Student: Which surface of the target does this binder cover?

Tutor: A patch of strands and loops, with an acidic, partly helical stretch alongside, on the glycine cleavage system H protein from Sedimenticola. The structures and binding outcomes here are all predictions from a modeled interface, not measurements.

Student: The target sequence is: MQLPDDRRYSPEHVWALVENNELVVGITDHAQSALGSVVSLDLPAKGQNICTSDICGTIESMKTASDLIAPLNARVVDINDSVEMDPEMINEDPYGEGWLLRLTEFDMEEYHKLLDAGSYQELIE

The starting minibinder, 80 residues long, is: SSVEEIRREAEELLKLIRELMEKYPEDEEVYERIKNILQRFKEGLKSSKISPYERKKQMRFFDFVLEFIEEELEEIERRQ

Predicted structure:
Amino acid sequence: MQLPDDRRYSPEHVWALVENNELVVGITDHAQSALGSVVSLDLPAKGQNICTSDICGTIESMKTASDLIAPLNARVVDINDSVEMDPEMINEDPYGEGWLLRLTEFDMEEYHKLLDAGSYQELIE
Amino acid sequence: SSVEEIRREAEELLKLIRELMEKYPEDEEVYERIKNILQRFKEGLKSSKISPYERKKQMRFFDFVLEFIEEELEEIERRQ
């Protein structure tokens, strides 16, 4: 799957897209492929503050469990209820309907320090 | 039991299932036992005193895992 160029990426395989002054966050196609069939999520609560590089959730598959690493400092304003109910969406559409969190109160300068698609592609090669 | 207890039990069960599938990848009896355990957890959820939302979420988790185990068991049976 080709990497979208409209968003930024962390080395921990989290993508972040700025949309209407919020940050939409999910895991990359690379990460979902490595996990396999996702069966369970443990996501942060609405209103919770998350800090760059901290574990803010867990994603479990039939194969393994992986930590969700916060890509930058922010506050959670929404969680994808559809994905919590049907985690397979993460495998099926990681960059679209498989989104995980919406964040606010993030710093745009820190967002621009995240990897662009080209730099992230070089990382996962 | 509480939501946290149910979630913890589900996580520990998934970990056990992964270990059993790795250790006994072709053992039909092990897969049948996993199926029975999953079905008992599903039955327990029906009588649990958790929110309807959390019950539905946990039921989908067990349904998905059970479906996965059934597919693996069918594959094992095809190879024999």

How do they meet?

Tutor: Binder helix 1 lies against the target's Glu60, Ser61, Met62 and Thr64. Helix 3 also touches target Met62, crosses Val39 and Ser40, and reaches the acidic stretch around Met85. This design is the current lead until a candidate scores above it, and each candidate is built on the lead and compared with it.

Student: What does K56Y do in helix 3?

Tutor: It brings a large predicted loss. Binder Lys56 rests against target Met85, while the tyrosine candidate has no reliable modeled placement. A rigid ring may fit poorly where a flexible chain lies, but there are no new contacts to confirm that.

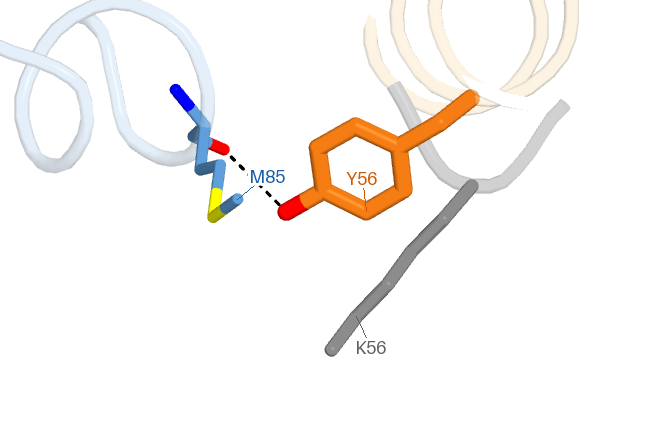
K56Y is shown by target Met85, with the old side chain gray, the new one orange and target residues blue. In every panel, a dashed line is a polar contact in that particular model; the text follows the consensus of the predictions, so the two can differ.

Student: And R18Y, in helix 1?

Tutor: That scores far below the current lead. Binder Arg18 forms a salt bridge with target Glu60, hydrogen bonds to the backbone of Ser61 and Thr64, and leans on Met62 and Thr64. Tyrosine lacks the charge and multiple donors, which may be why the complex becomes uncertain.

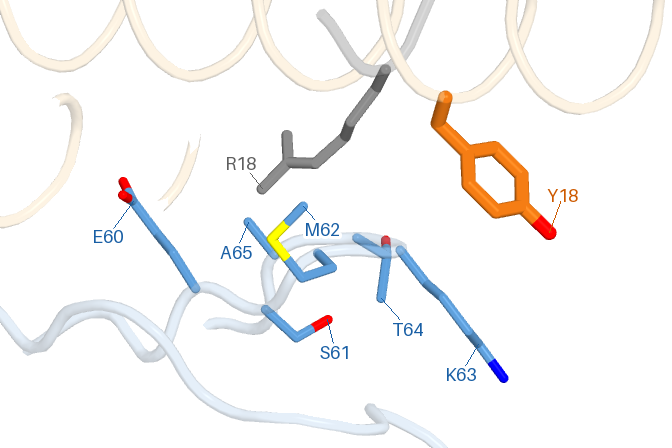
R18Y is shown with target residues Glu60 through Ala65.

Student: How does F68W fare in helix 3?

Tutor: It is predicted to impair binding severely. Binder Phe68 lies on target Met62, a favorable pairing of an aromatic ring with a sulfur-bearing chain. Tryptophan gives no dependable arrangement, perhaps because its larger ring does not fit.

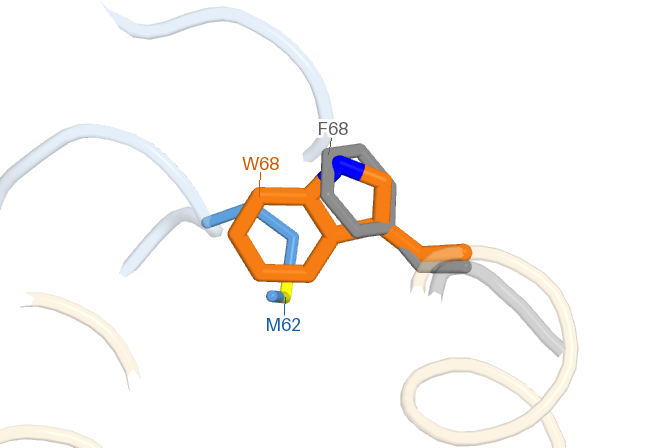
F68W is laid onto the earlier design's pose beside target Met62.

Student: What about a smaller residue there, F68I?

Tutor: Also a large predicted loss, and again the binder's placement is unresolved. Since larger and smaller hydrophobic residues both fall short, the contact with target Met62 seems to depend on phenylalanine's shape.

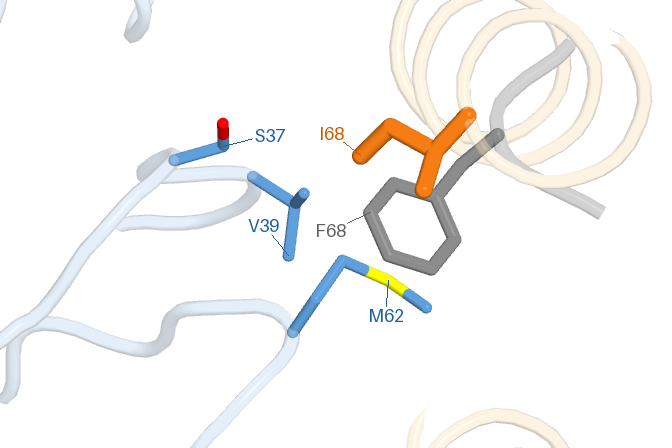
F68I appears with target Ser37, Val39 and Met62.

Student: What happens with E11S+R18E+R60K, across helices 1 and 3?

Tutor: The candidate scores far below the lead, with no trustworthy docking. It removes binder Glu11's negative charge near target Glu60, but puts another in place of Arg18, that residue's salt-bridge partner. It also replaces binder Arg60, which pairs with target Asp86. The charge reversal is a plausible cause, though it is not isolated.

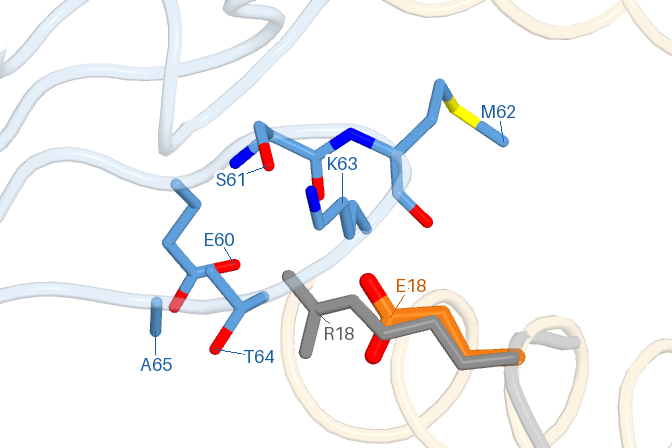
R18E is laid onto the earlier design's pose, with target Glu60 through Ala65.

Student: And F64L, in helix 3?

Tutor: A large predicted gain, making this the current lead. Binder Phe64 touches target Ser37, Val39 and Glu88; leucine keeps the latter two and trades Ser37 for Pro87. Binder Val65 now reaches target Val39 too. The smaller side chain may let the helix settle better, even though binder Glu67 comes near the like charge of target Glu88.

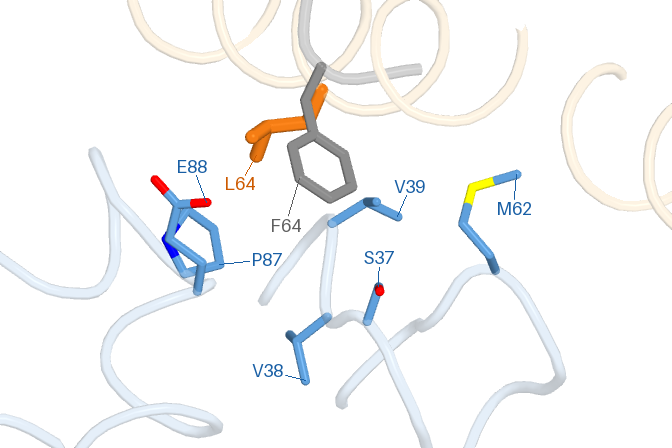
F64L is shown among target Ser37, Val38, Val39, Met62, Pro87 and Glu88.

Student: With that leucine carried forward, what does R18T do?

Tutor: It is predicted to impair binding greatly. In this lead, binder Arg18 still hydrogen bonds to the target backbone at Ser61 and Thr64. Threonine is probably too short to do so, and no convincing bound arrangement emerges.

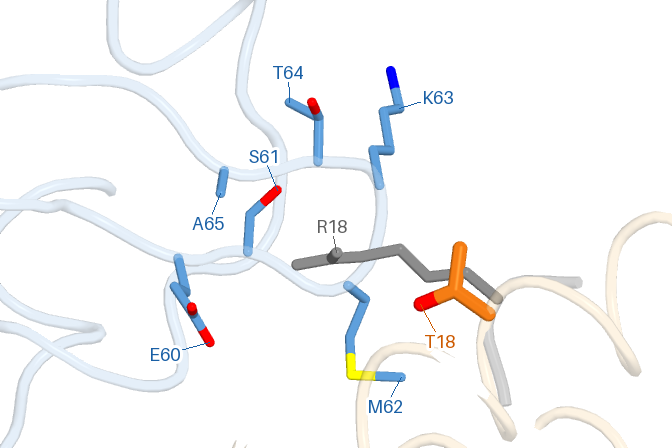
R18T is overlaid on the earlier design's pose near target Glu60 through Ala65.

Student: How about Y53R, in helix 3?

Tutor: It scores above the current lead and replaces it. Binder Tyr53 hydrogen bonds to target Glu84 and rests on Met85. Arginine keeps the Met85 contact and forms a salt bridge with target Asp81, so a long, positive side chain appears to suit this acidic stretch.

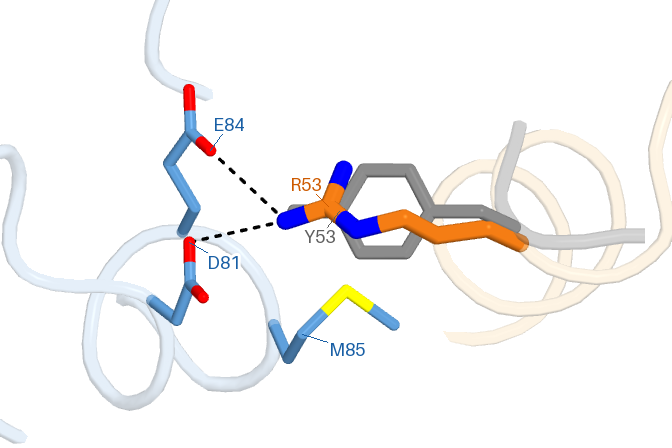
Y53R appears with target Asp81, Glu84 and Met85.

Student: One turn along, what comes of K57L?

Tutor: A large predicted loss. Both side chains touch target Met85, but only the binder's lysine can form the salt bridge with target Glu84. Hydrophobic contact alone apparently cannot replace it.

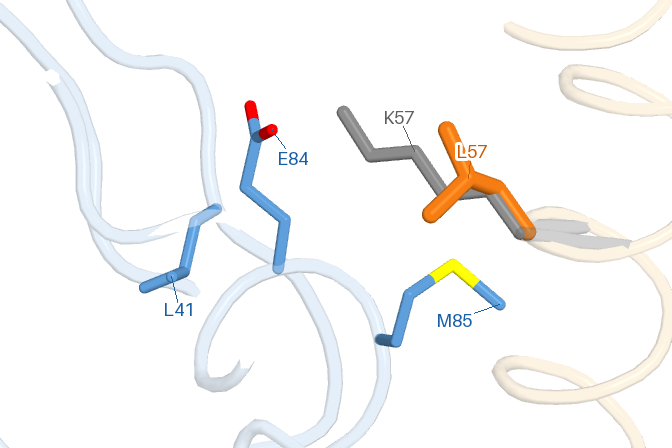
K57L is shown with target Leu41, Glu84 and Met85.

Student: What about I6L+E11L+D63E?

Tutor: Together they are predicted to improve binding, and all three enter the current lead. In helix 1, binder Leu11 rests against target Glu60, where Glu11 places a like charge. Binder positions 6, in helix 1, and 63, in helix 3, make no lasting target contact before or after. Binder Leu14 shifts from target Glu60 to Val39, and binder Leu64 loses target Pro87. Relief of repulsion is a reasonable inference, but no single mutation can take the credit.

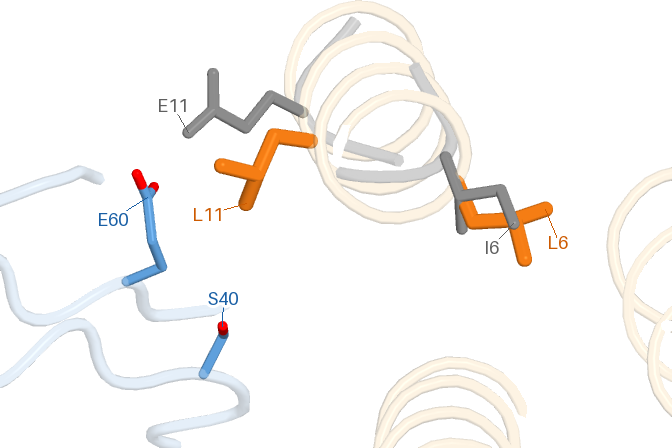
E11L and I6L are shown with target Ser40 and Glu60.

Student: And L14P, in helix 1?

Tutor: That falls far below the lead. Binder Leu14 contacts target Val39 and Met62, whereas proline contacts Glu60 and Met62. Binder Ile17 gains target Met62, but binder Met21 loses it, Leu11 leaves target Glu60, and Arg18 loses its hydrogen bond to target Thr64. Proline lacks a backbone amide hydrogen and probably distorts the helix.

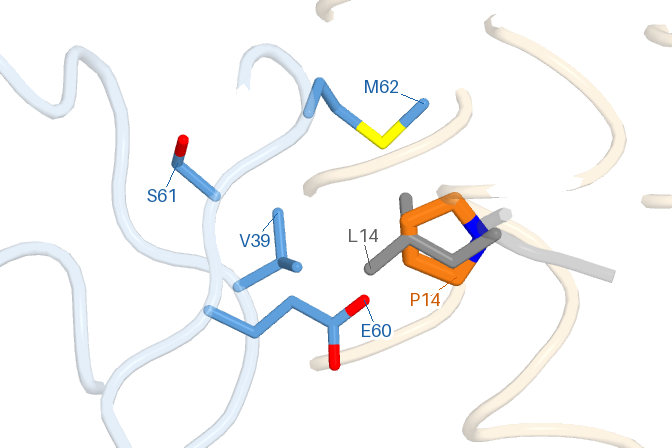
L14P appears with target Val39, Glu60, Ser61 and Met62.

Student: How does R60M+L64F+I69M do in helix 3?

Tutor: The predicted loss is large, and the binding geometry is uncertain. Methionine cannot make binder Arg60's salt bridges to target Asp86 and Glu88, and L64F reverses an earlier gain. Binder Ile69 only grazes target Met62. The first two mutations look costly, but their effects cannot be separated.

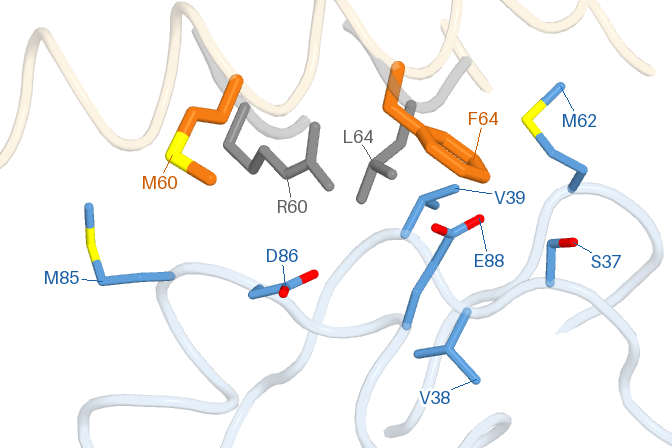
L64F and R60M are shown with target residues including Val39, Met85, Asp86 and Glu88.

Student: What does K35R do in helix 2?

Tutor: It scores about level with the current lead, which stays as it is. Neither lysine nor arginine has a steady contact with the target from there, and the charge is unchanged.

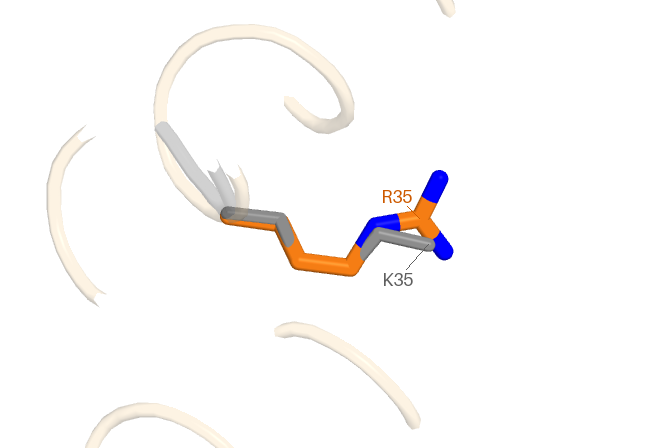
K35R is shown with no target residue close enough to draw.

Student: And I17M+M21F+V65M, in helices 1 and 3?

Tutor: That combination is predicted to impair binding sharply. Binder Met17 engages target Met62 more than isoleucine does, but Phe21 only brushes it, where Met21 makes real contact. Binder Met65 keeps target Met62 and loses Val39. The packing around Met62 may be upset, though no one mutation can be blamed.

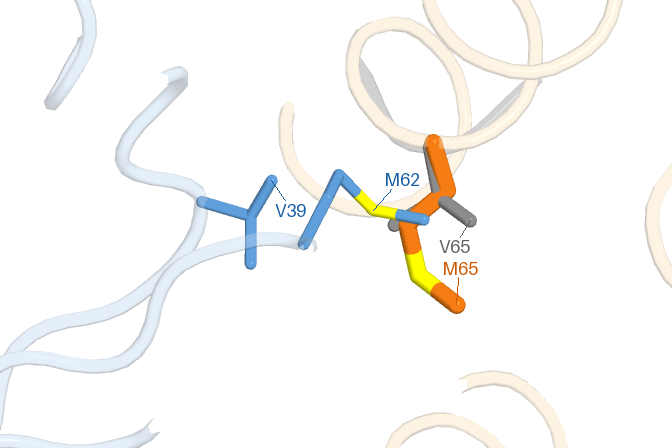
V65M appears with target Val39 and Met62.

Student: What is the outcome of F61L, in helix 3?

Tutor: A large predicted loss. Binder Phe61 covers target Val39 and Ser40, while leucine reaches only Val39. Binder Arg53 and Arg60 also stop nestling against target Met85 and Asp86, respectively. Binder Lys57 regains its salt bridge to target Glu84, absent in this lead, and Leu64 regains target Pro87, yet these do not compensate. The ring's breadth seems to matter.

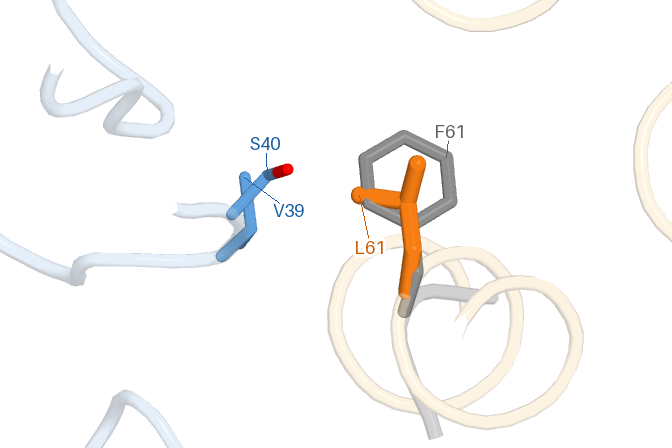
F61L is shown beside target Val39 and Ser40.

Student: How about K56L?

Tutor: It scores below the lead. Leucine touches target Met85 as lysine does, so the direct contact does not explain this. Binder Arg60 loses its packing against target Asp86 and its salt bridge to Glu88, which may outweigh binder Lys57 regaining target Glu84 and Leu64 regaining target Pro87. Like K56Y, this also removes a positive charge near an acidic surface.

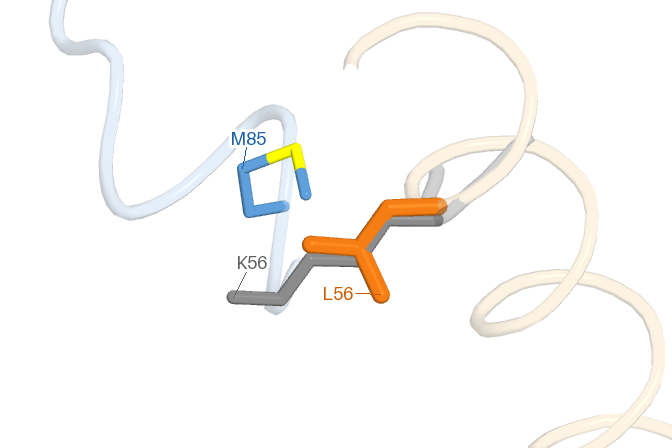
K56L appears beside target Met85.

Student: And R53S+R60K+L64H, all in helix 3?

Tutor: Predicted binding is much impaired. Binder Ser53 lacks arginine's salt bridges to target Asp81 and Glu84 and hardly reaches Met85. Binder Lys60 only skims target Met85 and Asp86, without the bridges to Asp86 and Glu88. Binder His64 keeps target Glu88 but exchanges Val39 for Asp86. Any of these could contribute.

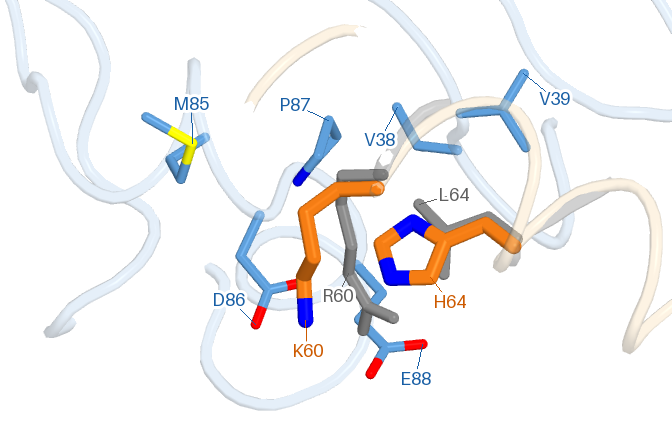
L64H and R60K are shown with target Val38, Val39 and Met85 through Glu88.

Student: Which design comes out best overall?

Tutor: The one carrying I6L+E11L+Y53R+D63E+F64L. It scores far above the start, and its interface is predicted with confidence. Its sequence is: SSVEELRREALELLKLIRELMEKYPEDEEVYERIKNILQRFKEGLKSSKISPRERKKQMRFFELVLEFIEEELEEIERRQ

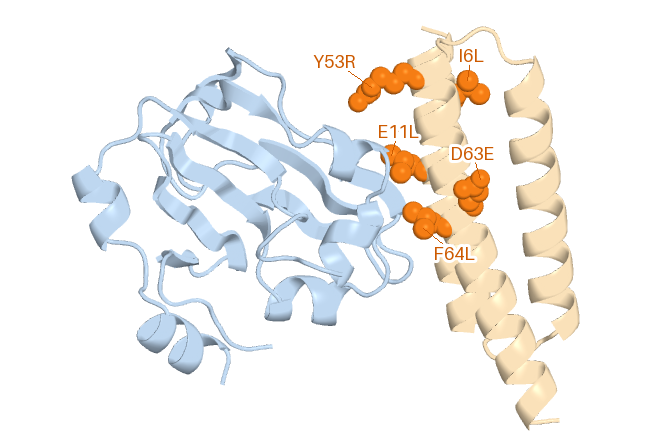
The whole final complex shows the target in pale blue and the binder in pale orange, with side chains that differ from the start as orange spheres.

Student: So what does this target want from a binder?

Tutor: The predictions favor closely fitted hydrophobic side chains over target Val39 and Met62: binder Leu14, Met21, Phe61, Leu64, Val65 and Phe68. Shape appears to count, since leucine is preferred to phenylalanine at 64, and the reverse at 61 and 68. They favor binder Arg18 against the target backbone at Ser61 and Thr64, and possibly an uncharged residue at binder position 11, beside target Glu60.

Around target Met85, they favor long, positive side chains that can both pack and pair with acids: binder Arg53, Lys56, Lys57 and, on less direct evidence, Arg60. They argue against removing those charges, replacing Arg18, resizing the rings at 61 and 68, or putting proline into helix 1 at the interface.